This site poses a mixed chemical problem: acidic and basic side chains sit close together, among small nonpolar residues and exposed backbone. A binder has to cover the greasy parts while finding tolerable neighbours for the charges. The target is a glutamine amidotransferase domain-containing protein from Candidatus Rokubacteria bacterium, and the binder is a nanobody. All structures and binding effects here are computed predictions, with no experimental measurement behind them.

Target sequence: MEVARVGIVGDFDAGYEIHHTSDRALAQLGLRPQWVASSEVSAQRPEERLAGYAGLLIAPASRPYRSIAGVHAAIRFARERGVPLVGT

Starting nanobody: QVQLQESGGGLVQPGGSLRLSCAASGSTISNYRLGWYRQPPGKQREWVATINTKGEPLYADSVKGRFAISRDNAKNTVYLQMNDLKPEDTAVYYCNAIILFFESWGQGTQVTVSS

Backbone model:
Amino acid sequence: MEVARVGIVGDFDAGYEIHHTSDRALAQLGLRPQWVASSEVSAQRPEERLAGYAGLLIAPASRPYRSIAGVHAAIRFARERGVPLVGT
Amino acid sequence: QVQLQESGGGLVQPGGSLRLSCAASGSTISNYRLGWYRQPPGKQREWVATINTKGEPLYADSVKGRFAISRDNAKNTVYLQMNDLKPEDTAVYYCNAIILFFESWGQGTQVTVSS
Repeated sequence: MEVARVGIVGDFDAGYEIHHTSDRALAQLGLRPQWVASSEVSAQRPEERLAGYAGLLIAPASRPYRSIAGVHAAIRFARERGVPLVGT
Repeated sequence: QVQLQESGGGLVQPGGSLRLSCAASGSTISNYRLGWYRQPPGKQREWVATINTKGEPLYADSVKGRFAISRDNAKNTVYLQMNDLKPEDTAVYYCNAIILFFESWGQGTQVTVSS
């Protein structure tokens, strides 16, 4: 029995406080945060990277996302597959 | 909390078929997203297939068209039908169940595809 994984879709920036707060908030809820860079999400096949997460959080950007198409695909994947999604 | 046990693995020739079963206990699976993962020898565990609570499947490209995931909520069981097996399908196959806050893994079943 393991704590569920939640994918934080976004481009982690160690100097951006909101990214640290997102990590800590999920951990305090008893969840296991894992960062997924926007460029790691295939616009055509987001399930290959995202299928195993119990939920997704779209991290706010401190600068333009490496792949806005990846972020849009993650949002679409969550909506279409019934995966809980937080953020936008 | 749900506990998972896989079965149905074995030795099979290339081109053959196997059906894996994953029996759940401790809770019903109806609200869980279910999946199959595999770990080939010397490699990291990789995603194979997922089926959501509405029964809609998704597959990794490497197995699409050859494998079929299904769920039977009445029997508290998830299946992986594997057809047209290839040597690269050799792996330990793991069943997985996900609900918000918790995930569970089975212990795995060995599938070996060899001449």

Residues are numbered sequentially along each chain, not by an antibody scheme. Initially, the nanobody's CDR3 loop runs along the target's N-terminus, while CDR2 and nearby framework residues meet target Arg45, Glu47, Glu48 and Arg81.

## Round 1: F101E

The CDR3 mutation F101E is predicted to impair binding. Phe101 rests against target Leu31 and makes a backbone hydrogen bond with target Ala4. The variant has no reliable pose, but a carboxylate is probably a poor substitute for a ring on this nonpolar surface.

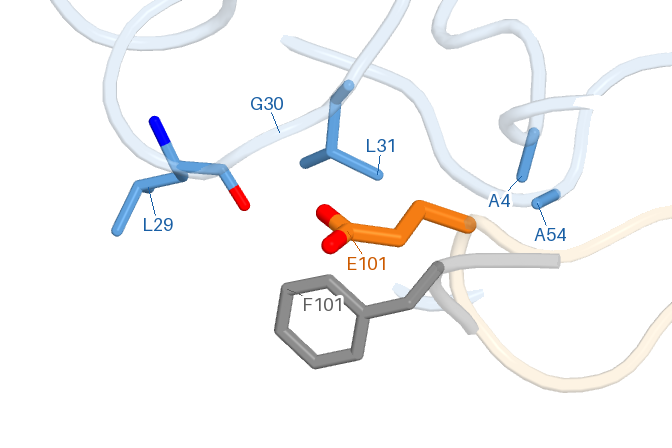
F101E overlaid on the earlier pose near target Ala4, Leu31 and Ala54, with the old side chain gray, the new one orange and target residues blue. Dashes in these pictures mark polar contacts in a single prediction; the text goes by what most predictions agree on, which may be fewer bonds.

## Round 2: N52Y + E103L

For N52Y + E103L, the predicted effect is negative. Asn52 in CDR2 only grazes target Arg81. Glu103 in CDR3 forms salt bridges with target Arg5 and Arg32, though it also lies near the like-charged Glu2. Leucine cannot make those bridges, but with two changes and no dependable pose, the cause stays open.

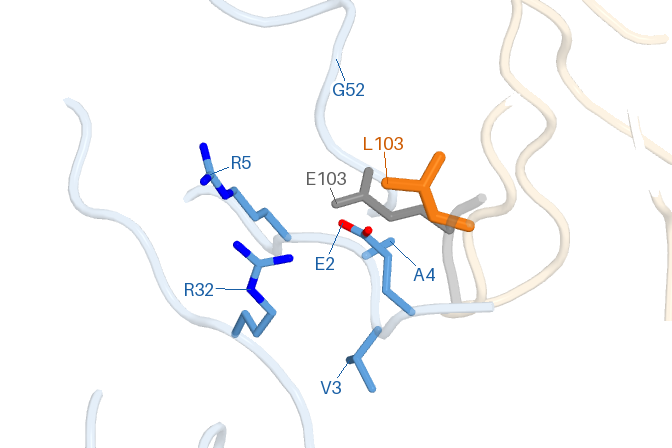
E103L with target Glu2, Ala4, Arg5 and Arg32.

## Round 3: L58V + F101N

L58V + F101N is predicted to impair binding. Leu58 in CDR2 lies against target Glu47 and Arg81, and Phe101 against Leu31. Both replacements offer less nonpolar surface, a plausible cost, although the variant cannot be placed with confidence.

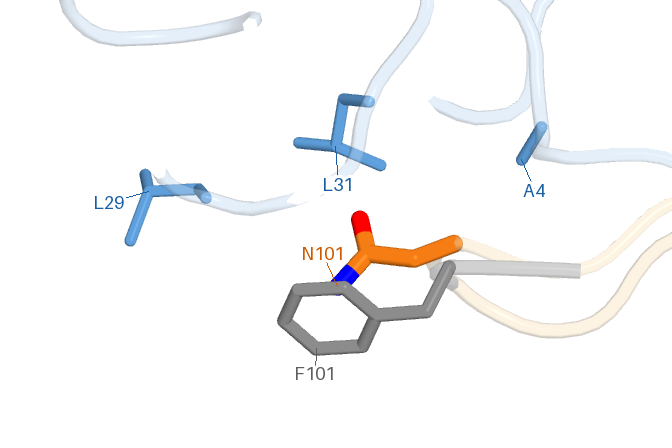
F101N overlaid on the earlier pose, beside target Ala4, Leu29 and Leu31.

## Round 4: F102H + E103Y

The predicted effect of F102H + E103Y, both in CDR3, is negative. Histidine makes the ring that touches target Met1 more polar, and tyrosine removes the charge that pairs with the target's arginines. No convincing pose emerges to show which matters.

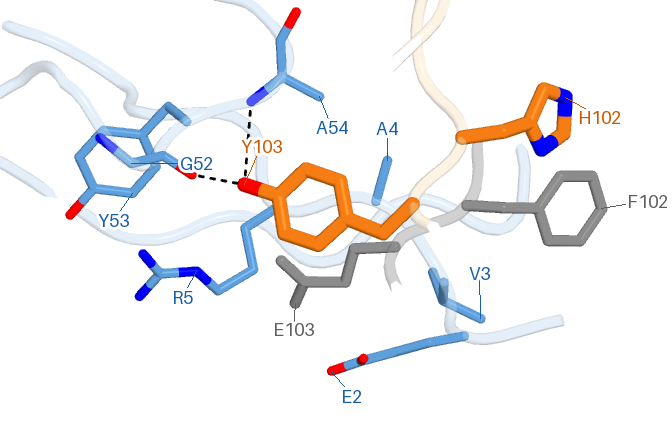
F102H + E103Y with target Glu2, Val3, Ala4 and Arg5.

## Round 5: L58Y + I98V

Together, L58Y + I98V are predicted to impair binding. Tyrosine adds bulk beside target Glu47 and Arg81, while valine trims the CDR3 side chain covering target Gly52 and Ala54. Either could spoil the fit, and the new pose is too uncertain to tell.

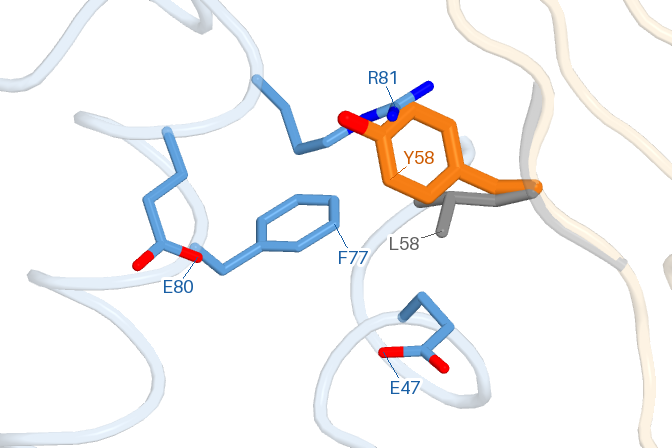
L58Y overlaid on the earlier pose, among target Glu47, Phe77, Glu80 and Arg81.

## Round 6: Y59F + I99K

Y59F + I99K leaves predicted binding about the same. Position 59 in CDR2 bonds to target Arg45 through its backbone, which phenylalanine preserves. Position 99 in CDR3 only brushes target Ala4 and Ala54, before and after. Nearby contacts shift, including loss of the Phe101 backbone bond, with no net benefit. The starting design remains the running best.

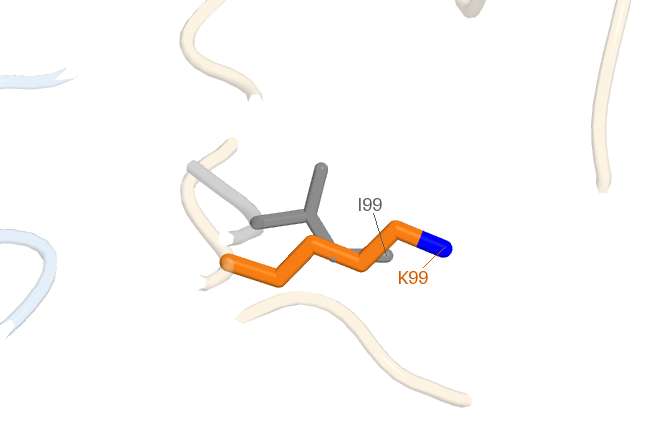
I99K, with no target residue close enough to draw.

## Round 7: F102L + E103Q

F102L + E103Q is predicted to improve binding greatly. Leu102 keeps the contact with target Met1 and adds Val3. Gln103 retains the backbone bond to target Glu2 and gives up the salt bridges, but replaces the like-charge encounter with another hydrogen bond to Glu2. An amide can donate a bond where a carboxylate repels, which may be why it suits this spot.

Elsewhere, the binder's Phe101 gains target Val6 and Ala54, while its Arg33 loses a bond to target Tyr53. Neither mutation can be credited alone, and both carry forward in the new running best.

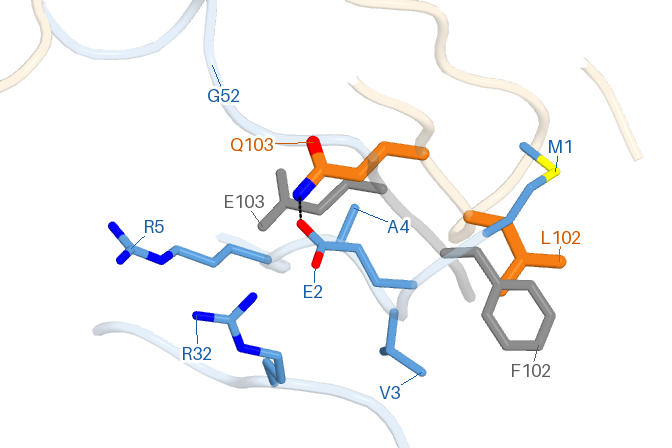
F102L + E103Q with target Met1, Glu2, Val3, Arg5 and Arg32.

## Round 8: L100G

With L100G in CDR3, the predicted effect is positive. Leucine and glycine alike scarcely reach target Ala54, so the contacts do not explain the gain. Glycine may let the loop bend more comfortably beside Phe101. It joins the running best.

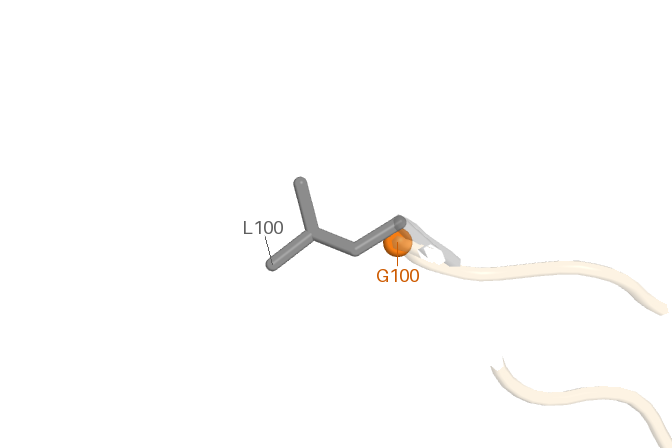
L100G, with no target residue near enough to show.

## Round 9: G55S + Y59E

The CDR2 pair G55S + Y59E is predicted to improve binding. Position 55 has no lasting target contact either way, and Glu59 keeps the backbone bond to target Arg45. A negative charge in that arginine's vicinity might help, but no new salt bridge appears. Both mutations are kept.

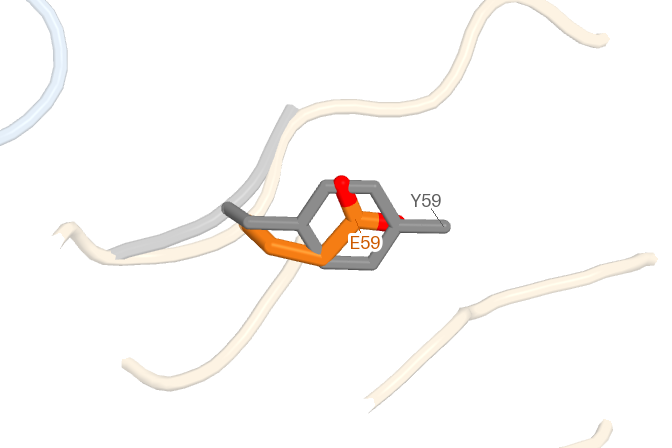
Y59E, with no target residue within drawing range.

## Round 10: L58F + I98V

L58F + I98V is predicted to impair binding severely, and no trustworthy pose remains. Leu58 had nestled against target Glu47 and Arg81, and Ile98 against Ala54. As in round 5, a ring at 58 comes with a shorter residue at 98, so their effects cannot be separated.

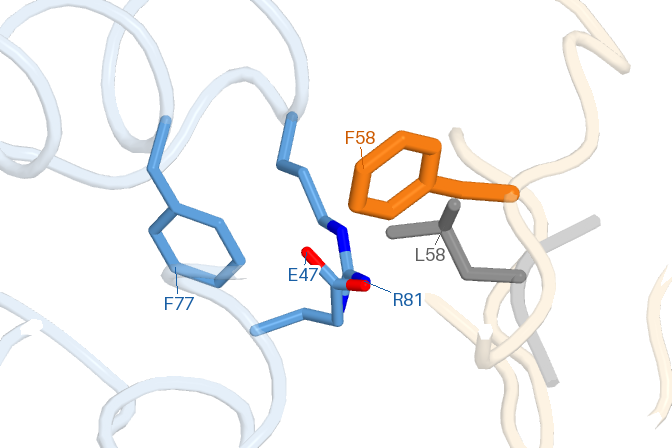
L58F with target Glu47, Phe77 and Arg81.

## Round 11: N52Y + Q103E

For N52Y + Q103E, the predicted effect is strongly negative. Tyr52 leans on target Arg81, as Asn52 now does. Glu103 recovers the salt bridge with target Arg32 but trades the extra hydrogen bond to Glu2 for repulsion, and Leu102 loses target Val3. This fits the reading of round 7, though the tyrosine may share the blame.

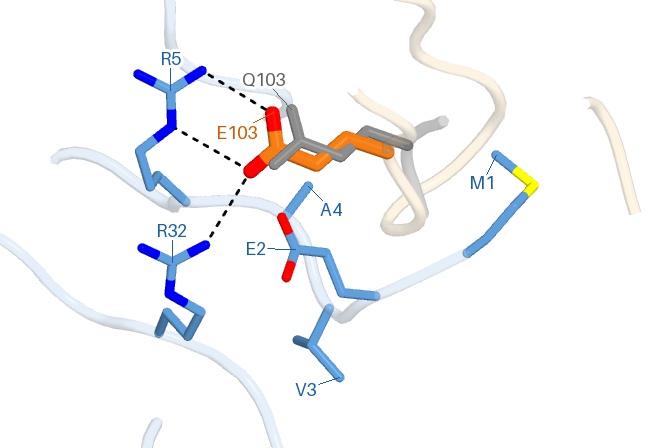
Q103E with target Glu2, Ala4, Arg5 and Arg32.

## Round 12: T50P + L102F

T50P + L102F is predicted to impair binding heavily. Thr50 in CDR2 makes only glancing contact with target Ala51 and Arg81, but proline could distort the binder's backbone there. Phenylalanine replaces the leucine on target Met1 and Val3. Without a credible pose, neither change can be singled out.

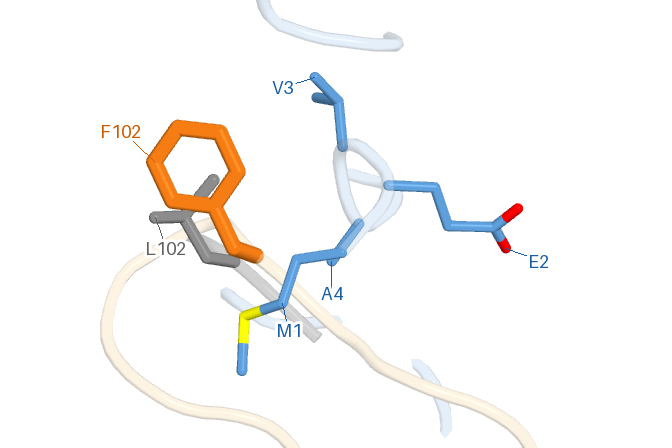
L102F beside target Met1, Glu2, Val3 and Ala4.

## Round 13: Y32L + F101W

The predicted effect of Y32L + F101W is roughly neutral. Position 32 in CDR1 loses a faint contact with target Met1. Phe101 by now fills a patch formed by target Val6, Leu31, Ala54, Pro84 and Val86. Tryptophan covers much the same ground, exchanging Val86 for Gly55, so the patch seems to accept either ring. The running best is unchanged.

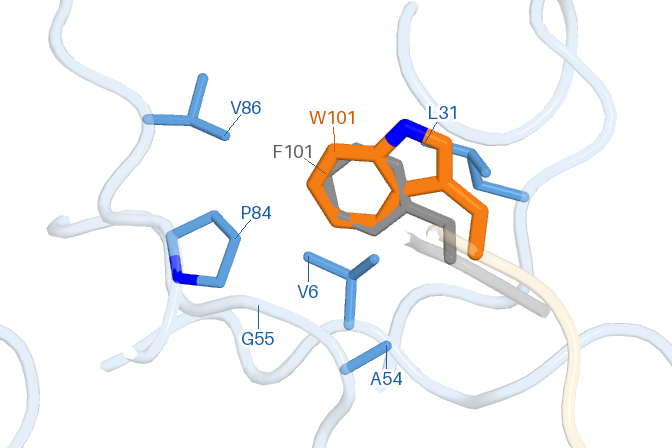
F101W among target Val6, Leu31, Ala54, Gly55, Pro84 and Val86.

## Round 14: I98Y

On its own, I98Y is predicted to impair binding sharply. Tyrosine extends beyond target Ala54 to Ala4 and Tyr53 and bonds to the Gly52 backbone. However, Arg33 in the binder's CDR1 loses its contact with Ala54 and a bond to Tyr53 that it had regained. The new contacts seem to come at a neighbour's expense.

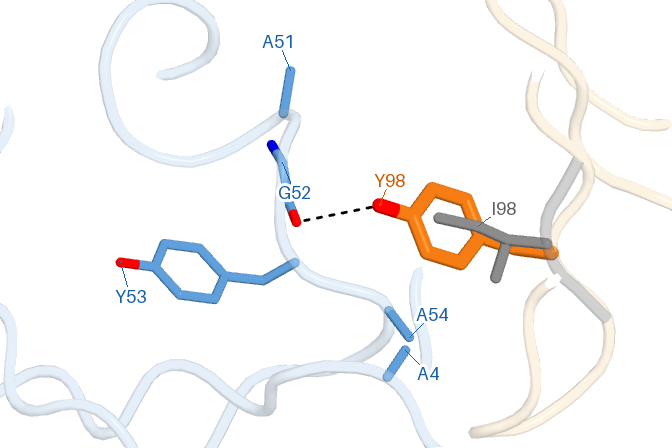
I98Y with target Ala4, Gly52, Tyr53 and Ala54.

## Round 15: Y32T + F101E

Y32T + F101E has a large negative predicted effect. Thr32 makes no consistent target contact. Glu101 holds the backbone bond to target Ala4 but keeps only Leu31 of the nonpolar patch. Since F101E alone also scores poorly in round 1, the lost ring is the likelier cause.

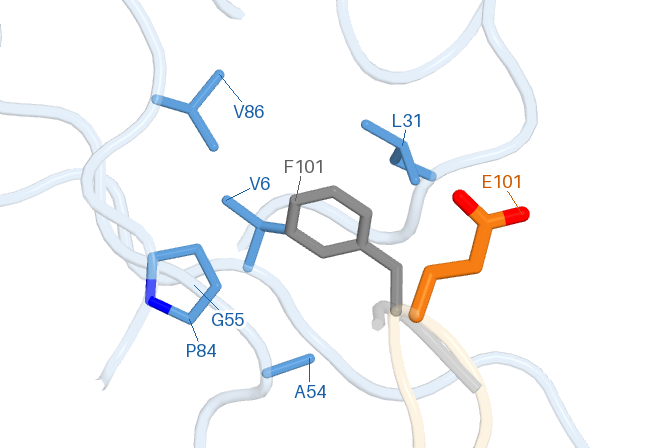
F101E with target Val6, Leu31, Ala54, Pro84 and Val86.

## Round 16: I98T

I98T is predicted to impair binding greatly. Threonine still touches target Ala54, yet the binder's Arg33 loses the same contacts as in round 14, and its Glu59 loses the bond to target Arg45. With larger and smaller replacements both costly, isoleucine's shape and nonpolar character probably help seat its neighbours.

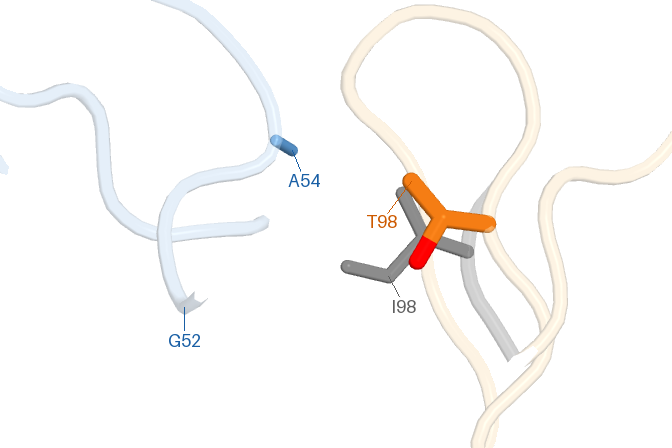
I98T next to target Gly52 and Ala54.

## Round 17: N52H + L102F

The predicted effect of N52H + L102F is negative. His52 makes less contact with target Arg81 than asparagine does, and the binder's Arg33 comes away from target Ala54 and Val83. Phe102 still reaches both Met1 and Val3, so lost contacts at that position do not account for the result.

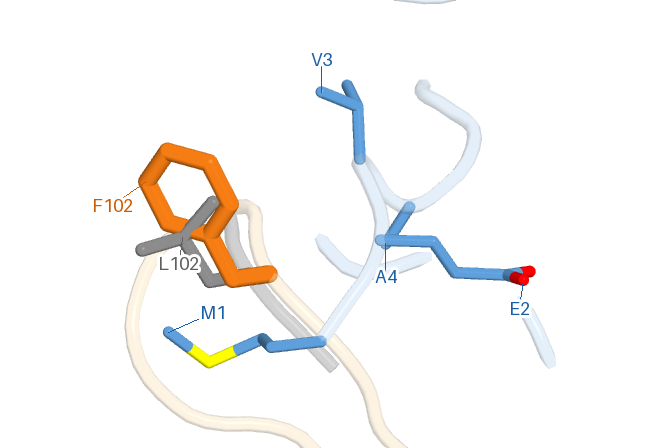
L102F with target Met1, Glu2, Val3 and Ala4.

## Round 18: L102R

L102R leaves predicted binding essentially unchanged. Arginine gives up target Val3 but lies along Met1 and Glu2 and hydrogen bonds to the Met1 backbone. Polar contact apparently offsets the lost packing, and Leu102 stays.

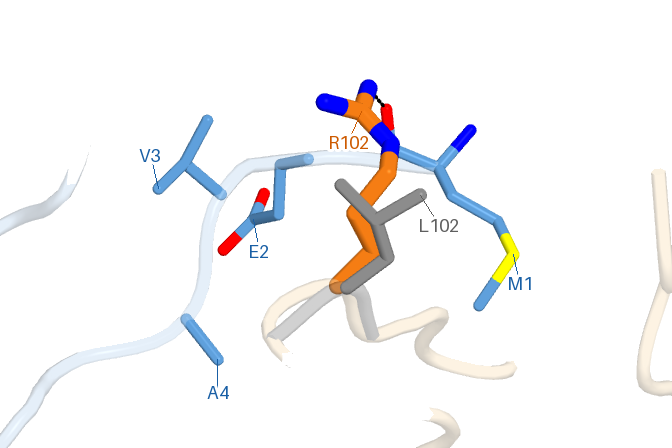
L102R alongside target Met1, Glu2, Val3 and Ala4.

## What this target wants

The overall best is the design from round 9, carrying G55S + Y59E + L100G + F102L + E103Q. It has a confidently modelled interface and is predicted to bind far better than the start.

Final nanobody: QVQLQESGGGLVQPGGSLRLSCAASGSTISNYRLGWYRQPPGKQREWVATINTKSEPLEADSVKGRFAISRDNAKNTVYLQMNDLKPEDTAVYYCNAIIGFLQSWGQGTQVTVSS

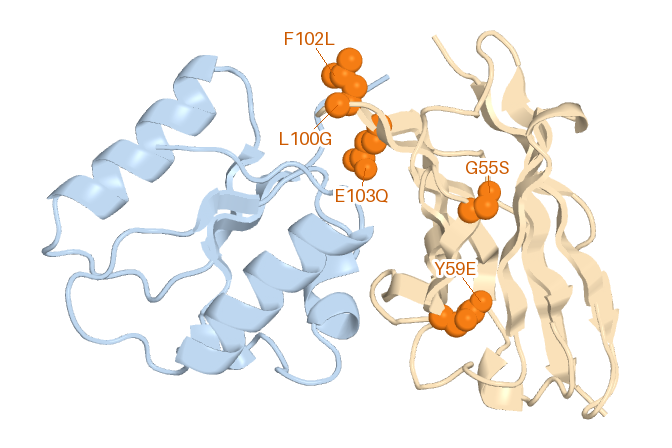
The final complex, with the target pale blue, the binder pale orange and side chains that differ from the start as orange spheres.

The predictions favor a CDR3 that pairs backbone to backbone with target Glu2 and Ala4. Binder position 101 wants an aromatic ring for the patch around target Val6 and Leu31. Position 98 wants isoleucine on target Ala54, with the binder's Arg33 bonded to the backbone alongside. At 103, glutamine is favored opposite target Glu2. Position 102 accepts leucine or arginine against target Met1, and 100 does better as glycine than as leucine.

Across the rest of the interface, the favored design keeps Trp47 and Leu58 against target Glu47, Asn52 against target Arg81, and Asp61 paired with target Arg45. Ser55 and Glu59 are predicted to help as a pair, for unclear reasons.

The predictions argue against a charge at 101 and against tyrosine or threonine at 98. Rings at 52 or 58, proline at 50 and glutamate at 103 are also suspect, though each was changed only alongside another mutation. An added hydrogen bond or salt bridge is no guarantee of better predicted binding when neighbouring contacts are lost to make it.